The target is superoxide dismutase [Cu-Zn] from Burkholderiales.

Target sequence: MKKHAFLAVAGLFALSGCAMMRPVPIAVADVQPTQGNSAHGTVTFVERSGKIMADVELQGLRPGQHGIHIHEKGDCSAPDATSAGGHYNPTNEPHGAPDADKRHAGDFGNVTADASGNVSQKITVDTWRLGMTKVAQNTIAGRALVVHADPDDLASQPAGNSGKRVACGVITMQ

Starting minibinder sequence: MSEEEEKELIRRASEIVIEIVRRFRELLLSAGVDEEERKDMLYLSARVIQEILVKKGILSLRVSQRVLKNVYKWIAKQ

The two are predicted to dock like this:
């Protein structure tokens, strides 16, 4: 078993093929502005040790907090992203903070854009509520990552009073 | 199902899934799997068990999420 888990040599997997590395799931959302907006960028999701780490890199946002959520449908085709549906909520829970016991599975809270309108931020969430495998029903894979105009107030129903959807991207497993 | 019935189902199912994952941990320890990889494998096994239970209709997604949360708490302490 030890010889099947060469974790200490993570930089050598290219030299020895994949036998030296433990693969981790990766998903990416290429986030594009909705009509009339300029917000865009990339959110990269990596699963490890029961958590998803979302690496949020966005530009073109108004300075301040913006709600960021997983929406149920991987369909950003409507000009205002209404095609993506509501927050992913397979258990019929109320909207809430990411750390609340009762919340939508897709409730990821807020990111903060700096004075230049840029976000460079990590969000960590537990996979017991929502995973990222392609074959699972309860997954971020194939859903939409949506960034909102306003802060998620973490309490108002049904969406934290986050305002318009200013950017949307379909989450694709790599 | 009443709130009390749901809580009891979550408790019993958590105990069973924890026992399964605990036995798997014993196997991984005896096979010399290092701590970081072992914990990743425990989290993965718990999710696989949950996916089977939901897919076969044995637990609702709501109940299964609460069970998996309990199992994750246990894994984190190992």
């Amino acid at each position: 078993m030890k010889k099947h888990a060469f974790l200490a040599v993570a930089g050598l997997f290219a030299l020895s093929g994949c036998a030296m590395m433990r693969p981790v799931p990766i998903a990416v959302a290429d986030v594009q502005p909705t009509q009339g907006n300029s917000a865009h960028g990339t959110v990269t999701f990596v699963e490890r040790s029961g958590k998803i780490m979302a690496d949020v890199e966005l530009q073109g946002l108004r300075p301040g907090q913006h709600g960021i959520h997983i929406h149920e449908k991987g369909d950003c085709s409507a000009p205002d992203a209404t095609s993506a549906g509501g927050h992913y909520n397979p258990t019929n829970e109320p909207h809430g903070a990411p750390d609340a016991d009762k919340r939508h599975a897709g409730d990821f809270g807020n990111v903060t854009a700096d004075a230049s309108g840029n976000v460079s931020q990590k969000i960590t969430v537990d996979t017991w509520r929502l995973g990222m495998t392609k074959v699972a029903q309860n997954t971020i894979a194939g859903r939409a990552l949506v960034v909102h105009a306003d802060p998620d107030d973490l309490a108002s129903q049904p969406a934290g009073n986050s305002g318009k959807r200013v950017a949307c991207g379909v989450i694709t497993m790599q | 199902m009443s709130e009390e019935e749901e809580k009891e189902l979550i408790r019993r199912a958590s105990e069973i899934v924890i026992e399964i994952v605990r036995r798997f941990r014993e196997l991984l320890l005896s096979a010399g799997v290092d701590e970081e990889e072992r914990k990743d494998m425990l989290y993965l096994s718990a999710r696989v068990i949950q996916e089977i239970l939901v897919k076969k209709g044995i637990l609702s997604l709501r109940v299964s999420q609460r069970v998996l949360k309990n199992v994750y708490k246990w894994i984190a302490k190992q």

Every structure and every change in binding described here is a prediction, not a measurement.

## Variant 1: E37->M/L61->H

The first change to the binder is E37->M/L61->H, and its predicted effect is a looser hold on the target. On helix 2, M37 rests against target R22 as the glutamate did. On helix 3, L61 fits against target loop residues P90, T91 and N138, while the more polar histidine reaches only the first two. The binder also shifts, and its E36 and D40 lose their salt bridges to target R22. Either edit could be responsible. The starting design remains the reference, the best design so far and the one each new variant is built on.

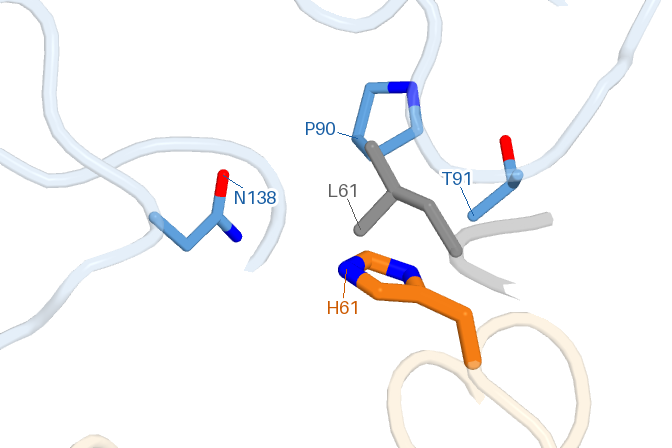
Binder edit L61->H beside target P90, T91 and N138, with the old side chain in gray, the new one in orange and target residues in blue. In every panel, a dashed line is a polar contact in that particular model; the text goes by what most predictions agree on, which may be fewer bonds.

## Variant 2: Y72->H

With Y72->H, modelled binding holds about steady. The helix 3 tyrosine lies against target G50, T127 and W128 and hydrogen-bonds to T127; the smaller histidine keeps only W128. Elsewhere, binder R66 meets target W128, and binder R62 loses its salt bridge to target E93. The tyrosine's extra contacts seem dispensable, but removing them brings no clear gain, so the reference stays.

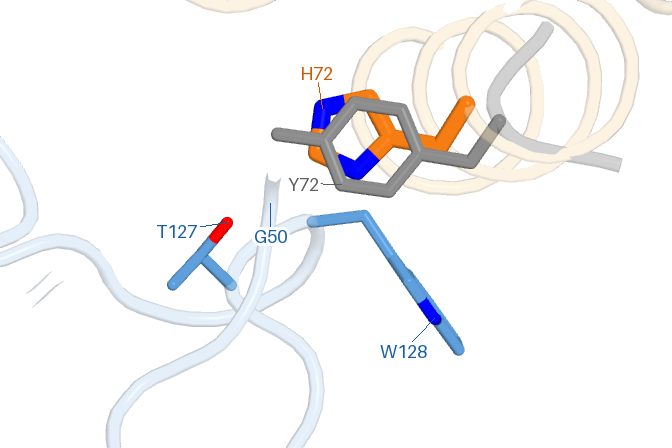
Binder edit Y72->H with target G50, T127 and W128.

## Variant 3: F24->Y/L44->Y

In the computed complex, the F24->Y/L44->Y variant binds far more favorably than the reference. On helix 2, L44 has no lasting target contact, whereas Y44 reaches target R22. An aromatic ring suits arginine, offering a broad face to its flat, charged end. Binder D40 gains contact with target R48 and binder R47 a hydrogen bond to target T133, although binder E36 lets go of target R22.

Position 24, on helix 1, makes no steady target contact with either side chain. Y44 is therefore the likelier source of the gain, though the edits are not tested apart. Both enter the new reference.

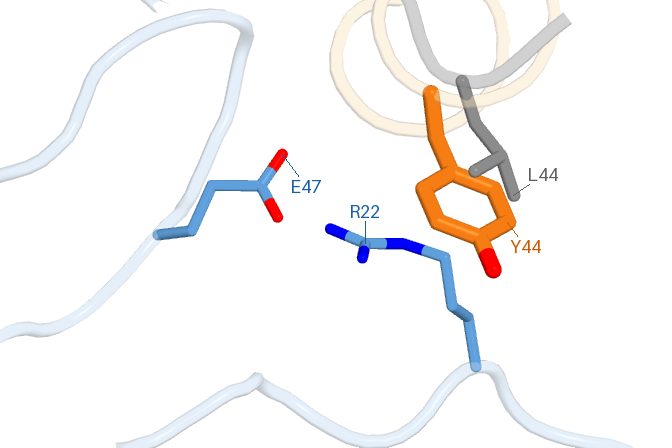
Binder edit L44->Y with target R22 and E47.

## Variant 4: L61->N

The edit L61->N is predicted to loosen the binder's hold. Asparagine still touches target P90 and T91, and it replaces the leucine's packing against target N138 with a hydrogen bond. A polar group must give up water to make such a bond, which may not repay the loss of nonpolar contact. The reference keeps L61.

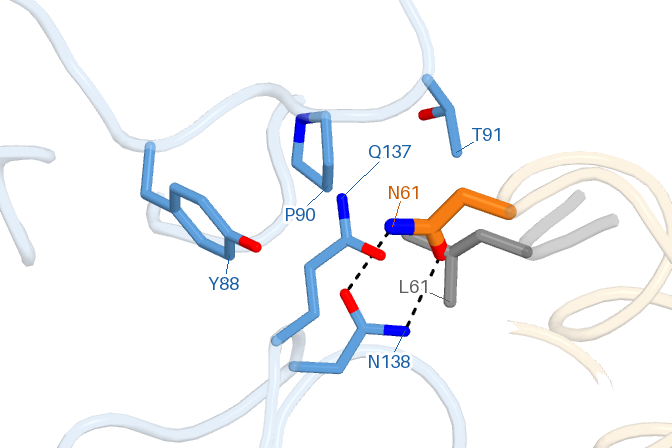
Binder edit L61->N among target Y88, P90, T91, Q137 and N138.

## Variant 5: E51->G/Y72->H

With E51->G/Y72->H, computed binding drops. In the reference, E51 on helix 2 hydrogen-bonds to target T133 and sits against T133 and A136. Glycine only grazes target Q137, and it tends to destabilize helices. H72 keeps target T127 and W128 without the hydrogen bond, while binder D40 and Y44 lose target R22. Since Y72->H alone is about neutral in the starting design, suspicion falls on the glycine. The variant is set aside.

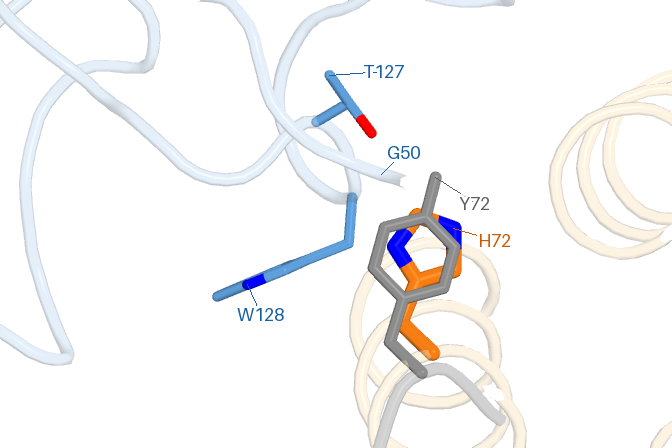
The Y72->H edit of this pair, with target G50, T127 and W128.

## Variant 6: E51->Y

In the model, the E51->Y variant binds far less favorably than the reference. The tyrosine lies against target V135 and Q137, giving up A136 and the hydrogen bond to T133. Binder Y44, V48 and V54 also gain contacts on that target loop, while binder R62 loses its salt bridge to target E93. The added packing apparently cannot replace the glutamate's specific polar fit, and E51 stays.

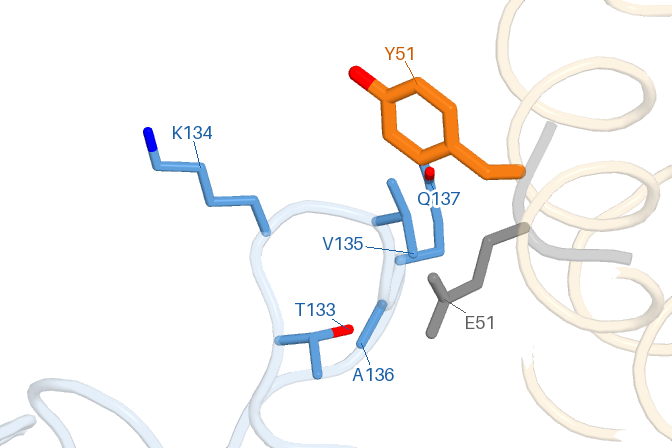
Binder edit E51->Y along the target stretch from T133 to Q137.

## Variant 7: E36->R/E51->Q/Q65->F

The next change is E36->R/E51->Q/Q65->F, and the expected hold is far looser. On helix 2, R36 turns a salt bridge with target R48 into a meeting of like charges. Q51 hydrogen-bonds to the backbone of target Q137 instead of to T133. On helix 3, F65 keeps target W128 and R129 and adds P90, T91 and N138, but cannot make the glutamine's hydrogen bond to the R129 backbone. Binder D40 and Y44 also lose target R22. Any of these losses could contribute, and none of the edits is kept.

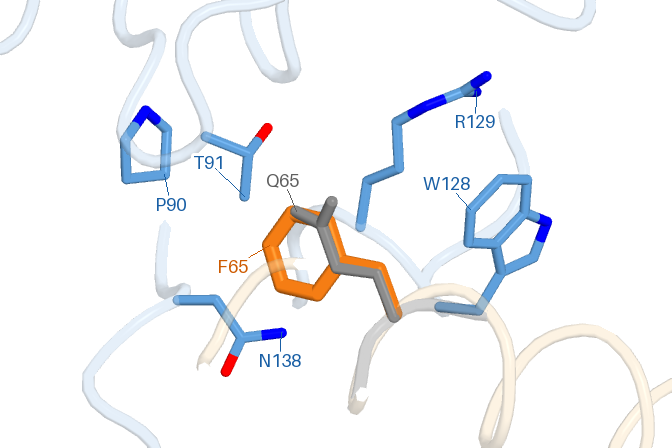
Binder edit Q65->F with target P90, T91, W128, R129 and N138, the old binder laid onto the new pose.

## Variant 8: V54->M/L61->Q/R66->Q

With V54->M/L61->Q/R66->Q, predicted binding falls sharply. M54 gains a contact from helix 2 to target Q137. Q61 hydrogen-bonds to target N138 but leaves P90, and Q66, on helix 3, gives up the arginine's salt bridge to target D101. The binder shifts, breaking its hydrogen bonds to target T133 and its salt bridge to target E47. The result fits a dislike of polar residues at binder position 61, though the blame cannot be divided. The reference is unchanged.

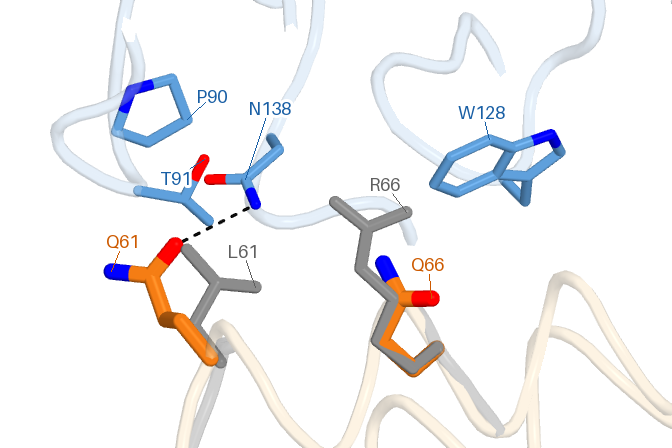
Binder edits L61->Q/R66->Q with target P90, T91, W128 and N138, the old binder laid onto the new pose.

## Variant 9: E36->Q/Y44->F

The E36->Q/Y44->F variant is computed to bind less favorably than the reference. Neutral Q36 trades the salt bridge with target R48 for a hydrogen bond to target S49. F44 no longer holds target R22, which hints that the tyrosine's hydroxyl helps seat the ring. The lost charge could equally explain the result, and neither edit is carried forward.

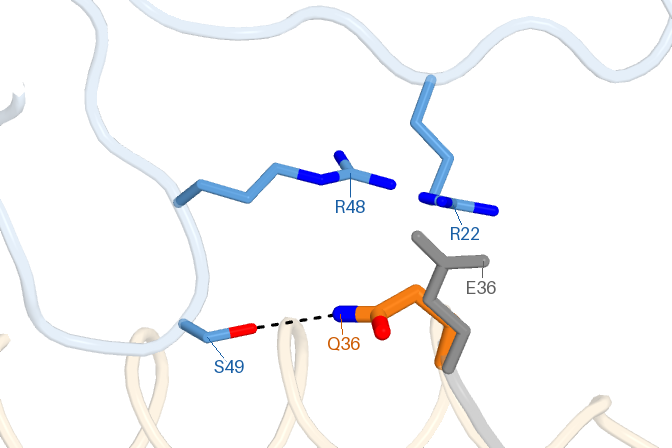
Binder edit E36->Q with target R22, R48 and S49.

## Variant 10: E37->F/L68->F/Y72->H

Making the edits E37->F/L68->F/Y72->H tightens the predicted hold. E37 hardly reaches target R48, whereas F37 settles against target M20, a good nonpolar partner for a ring. On helix 3, F68 only brushes target W128, which the leucine contacted firmly, and H72 keeps target G50, T127 and W128 without the hydrogen bond.

The binder shifts, so that its Q50 meets target W128 and hydrogen-bonds to that residue's backbone, while its R47 loses target E47 and T133. The new F37 and Q50 contacts plausibly drive the gain, but no edit is isolated. All three pass into the new reference.

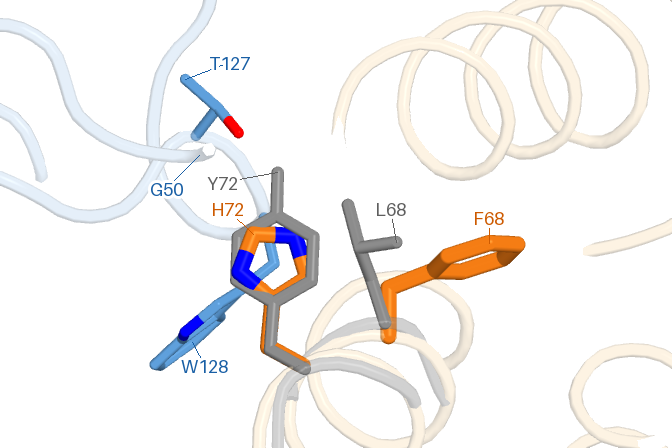
Binder edits L68->F/Y72->H with target G50, T127 and W128, the old binder laid onto the new pose.

## Variant 11: L61->I

With L61->I, modelled binding rises. Isoleucine touches the same target P90, T91 and N138, so its own contacts do not explain the gain. Elsewhere, binder R47 regains its salt bridge to target E47, and binder F68 settles onto target W128. Keeping the side chain nonpolar while moving its branch may seat the helices better. This variant becomes the reference.

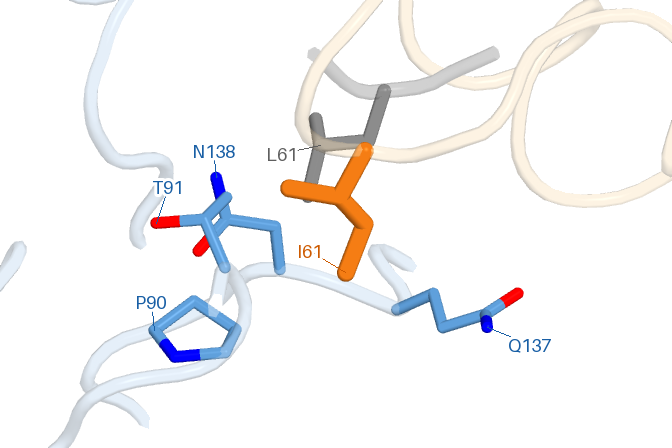
Binder edit L61->I with target P90, T91, Q137 and N138.

## Variant 12: Y43->H

In the predicted complex, the Y43->H variant binds less favorably than the reference. Either ring, on helix 2, covers target S49 and G50. Binder H72 loses target G50 and binder R47 gains target T127, small differences that leave the cause unclear. The larger tyrosine may simply cover this loop better, and it is retained.

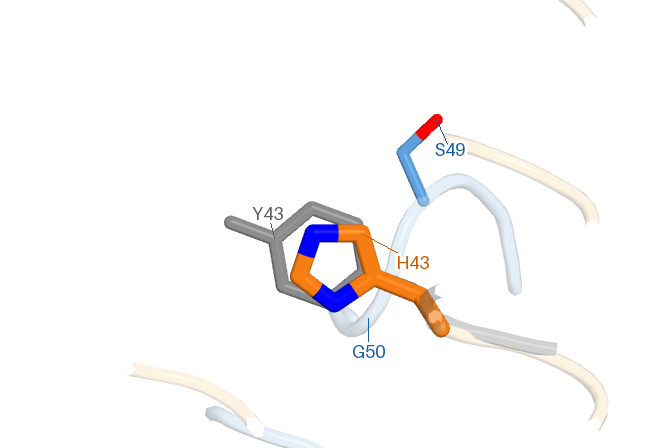
Binder edit Y43->H with target S49 and G50.

## Variant 13: D34->F

The edit D34->F gives a far looser predicted hold. D34 lies in a binder loop and only skims target A19 and M20. With phenylalanine there, the binder cannot be placed reliably on the target, so no contacts can explain the result. The aspartate may help shape the loop leading into helix 2, and the reference keeps it.

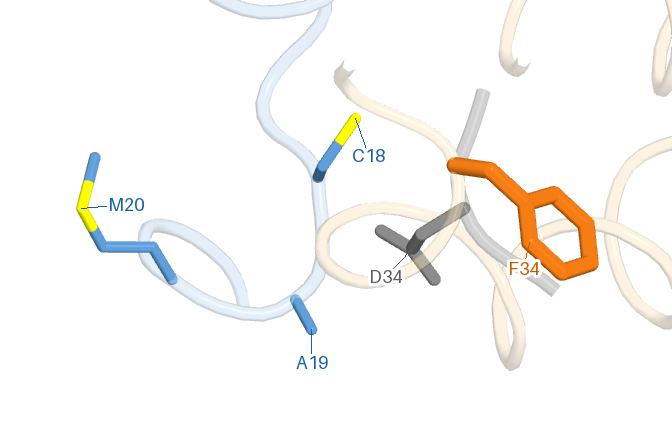
Binder edit D34->F with target C18, A19 and M20.

## Variant 14: Y43->L/Y44->E/Q65->K

With Y43->L/Y44->E/Q65->K, computed binding drops steeply, and the binder sits in a different pose. L43 leaves target S49 and G50 for T133. E44 does not pair with target R22, despite the opposite charge, and lands by V135, A136 and Q137. K65 loses target W128 and R129 and finds no steady partner. Replacing these residues together probably removes what orients the binder. The reference stands.

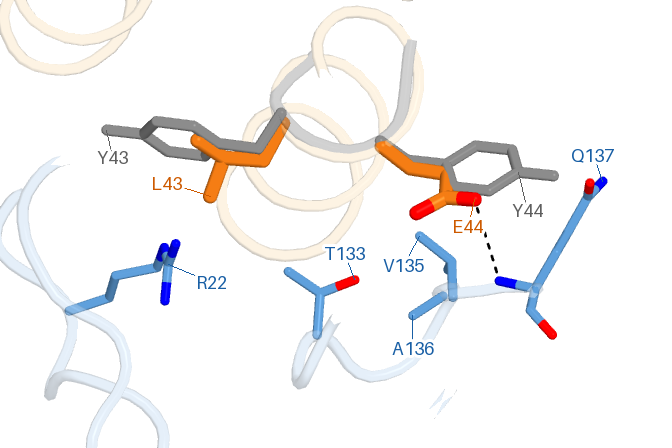
Binder edits Y43->L/Y44->E with target R22, T133, V135, A136 and Q137, the old binder laid onto the new pose.

## Variant 15: M41->Y/R62->T

As modelled, the M41->Y/R62->T variant binds less favorably than the reference. On helix 2, M41 leans on target R22, while Y41 has no stable target contact. On helix 3, the short T62 scarcely reaches target T91, which the arginine rested against. Binder D40 and Y44 also lose target R22, and binder F37 loses target M21. The bulky tyrosine may disturb this cluster, although R62->T could share the blame. Neither edit is kept.

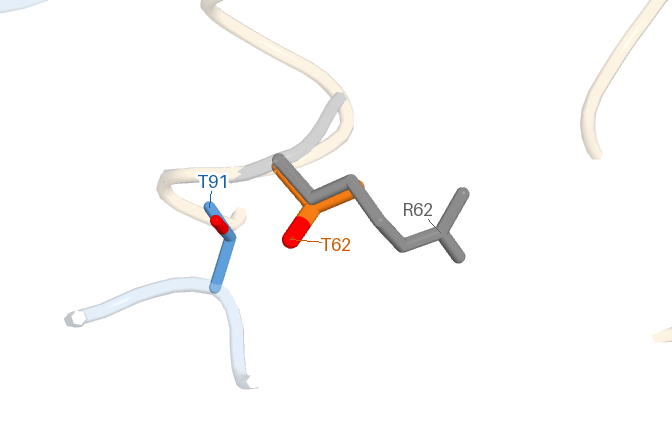
Binder edit R62->T with target T91, the old binder laid onto the new pose.

## The final design

The best design is variant 11, which carries F24->Y/E37->F/L44->Y/L61->I/L68->F/Y72->H. It is predicted to bind far better than the start, and its interface is modelled with confidence.

Final sequence: MSEEEEKELIRRASEIVIEIVRRYRELLLSAGVDEEFRKDMLYYSARVIQEILVKKGILSIRVSQRVFKNVHKWIAKQ

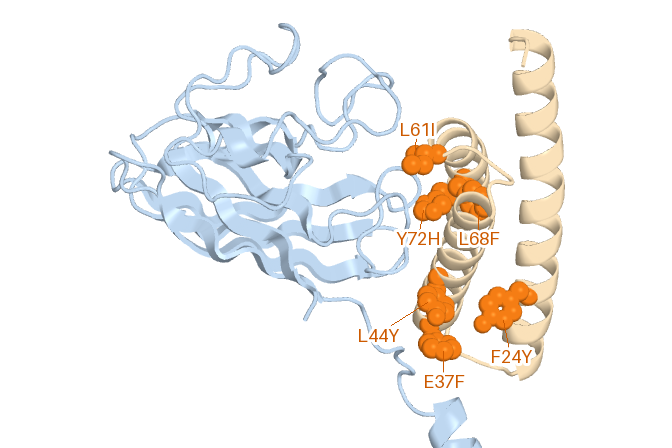
The whole final complex, with the target in pale blue, the binder in pale orange and the side chains that differ from the start as orange spheres.

## What this target wants from a binder

On binder helix 2, the predictions favor surrounding target R22 with an acid at 40, a flexible nonpolar methionine at 41 and a tyrosine at 44, with a ring at 37 against target M20 and M21. These preferences rest on contacts and combined edits. Single edits give firmer support for tyrosine over histidine at 43, covering target S49 and G50, and for glutamate over tyrosine at 51, hydrogen-bonded to target T133. Binder R47 adds a salt bridge to target E47.

On helix 3, they favor a branched nonpolar residue at 61 against target P90, T91 and N138, with isoleucine the best of those tried. Target W128 is surrounded by binder Q65, F68, K69 and H72, joined by Q50 from helix 2. The two glutamines hydrogen-bond to the target backbone, the lysine pairs with target D101, and position 72 accepts tyrosine or histidine.

The predictions argue against polar residues at binder position 61, phenylalanine at loop position 34, and edits that pull the binder off target R22 or break the bond between binder E51 and target T133. They favor a new contact only when it outweighs what it displaces.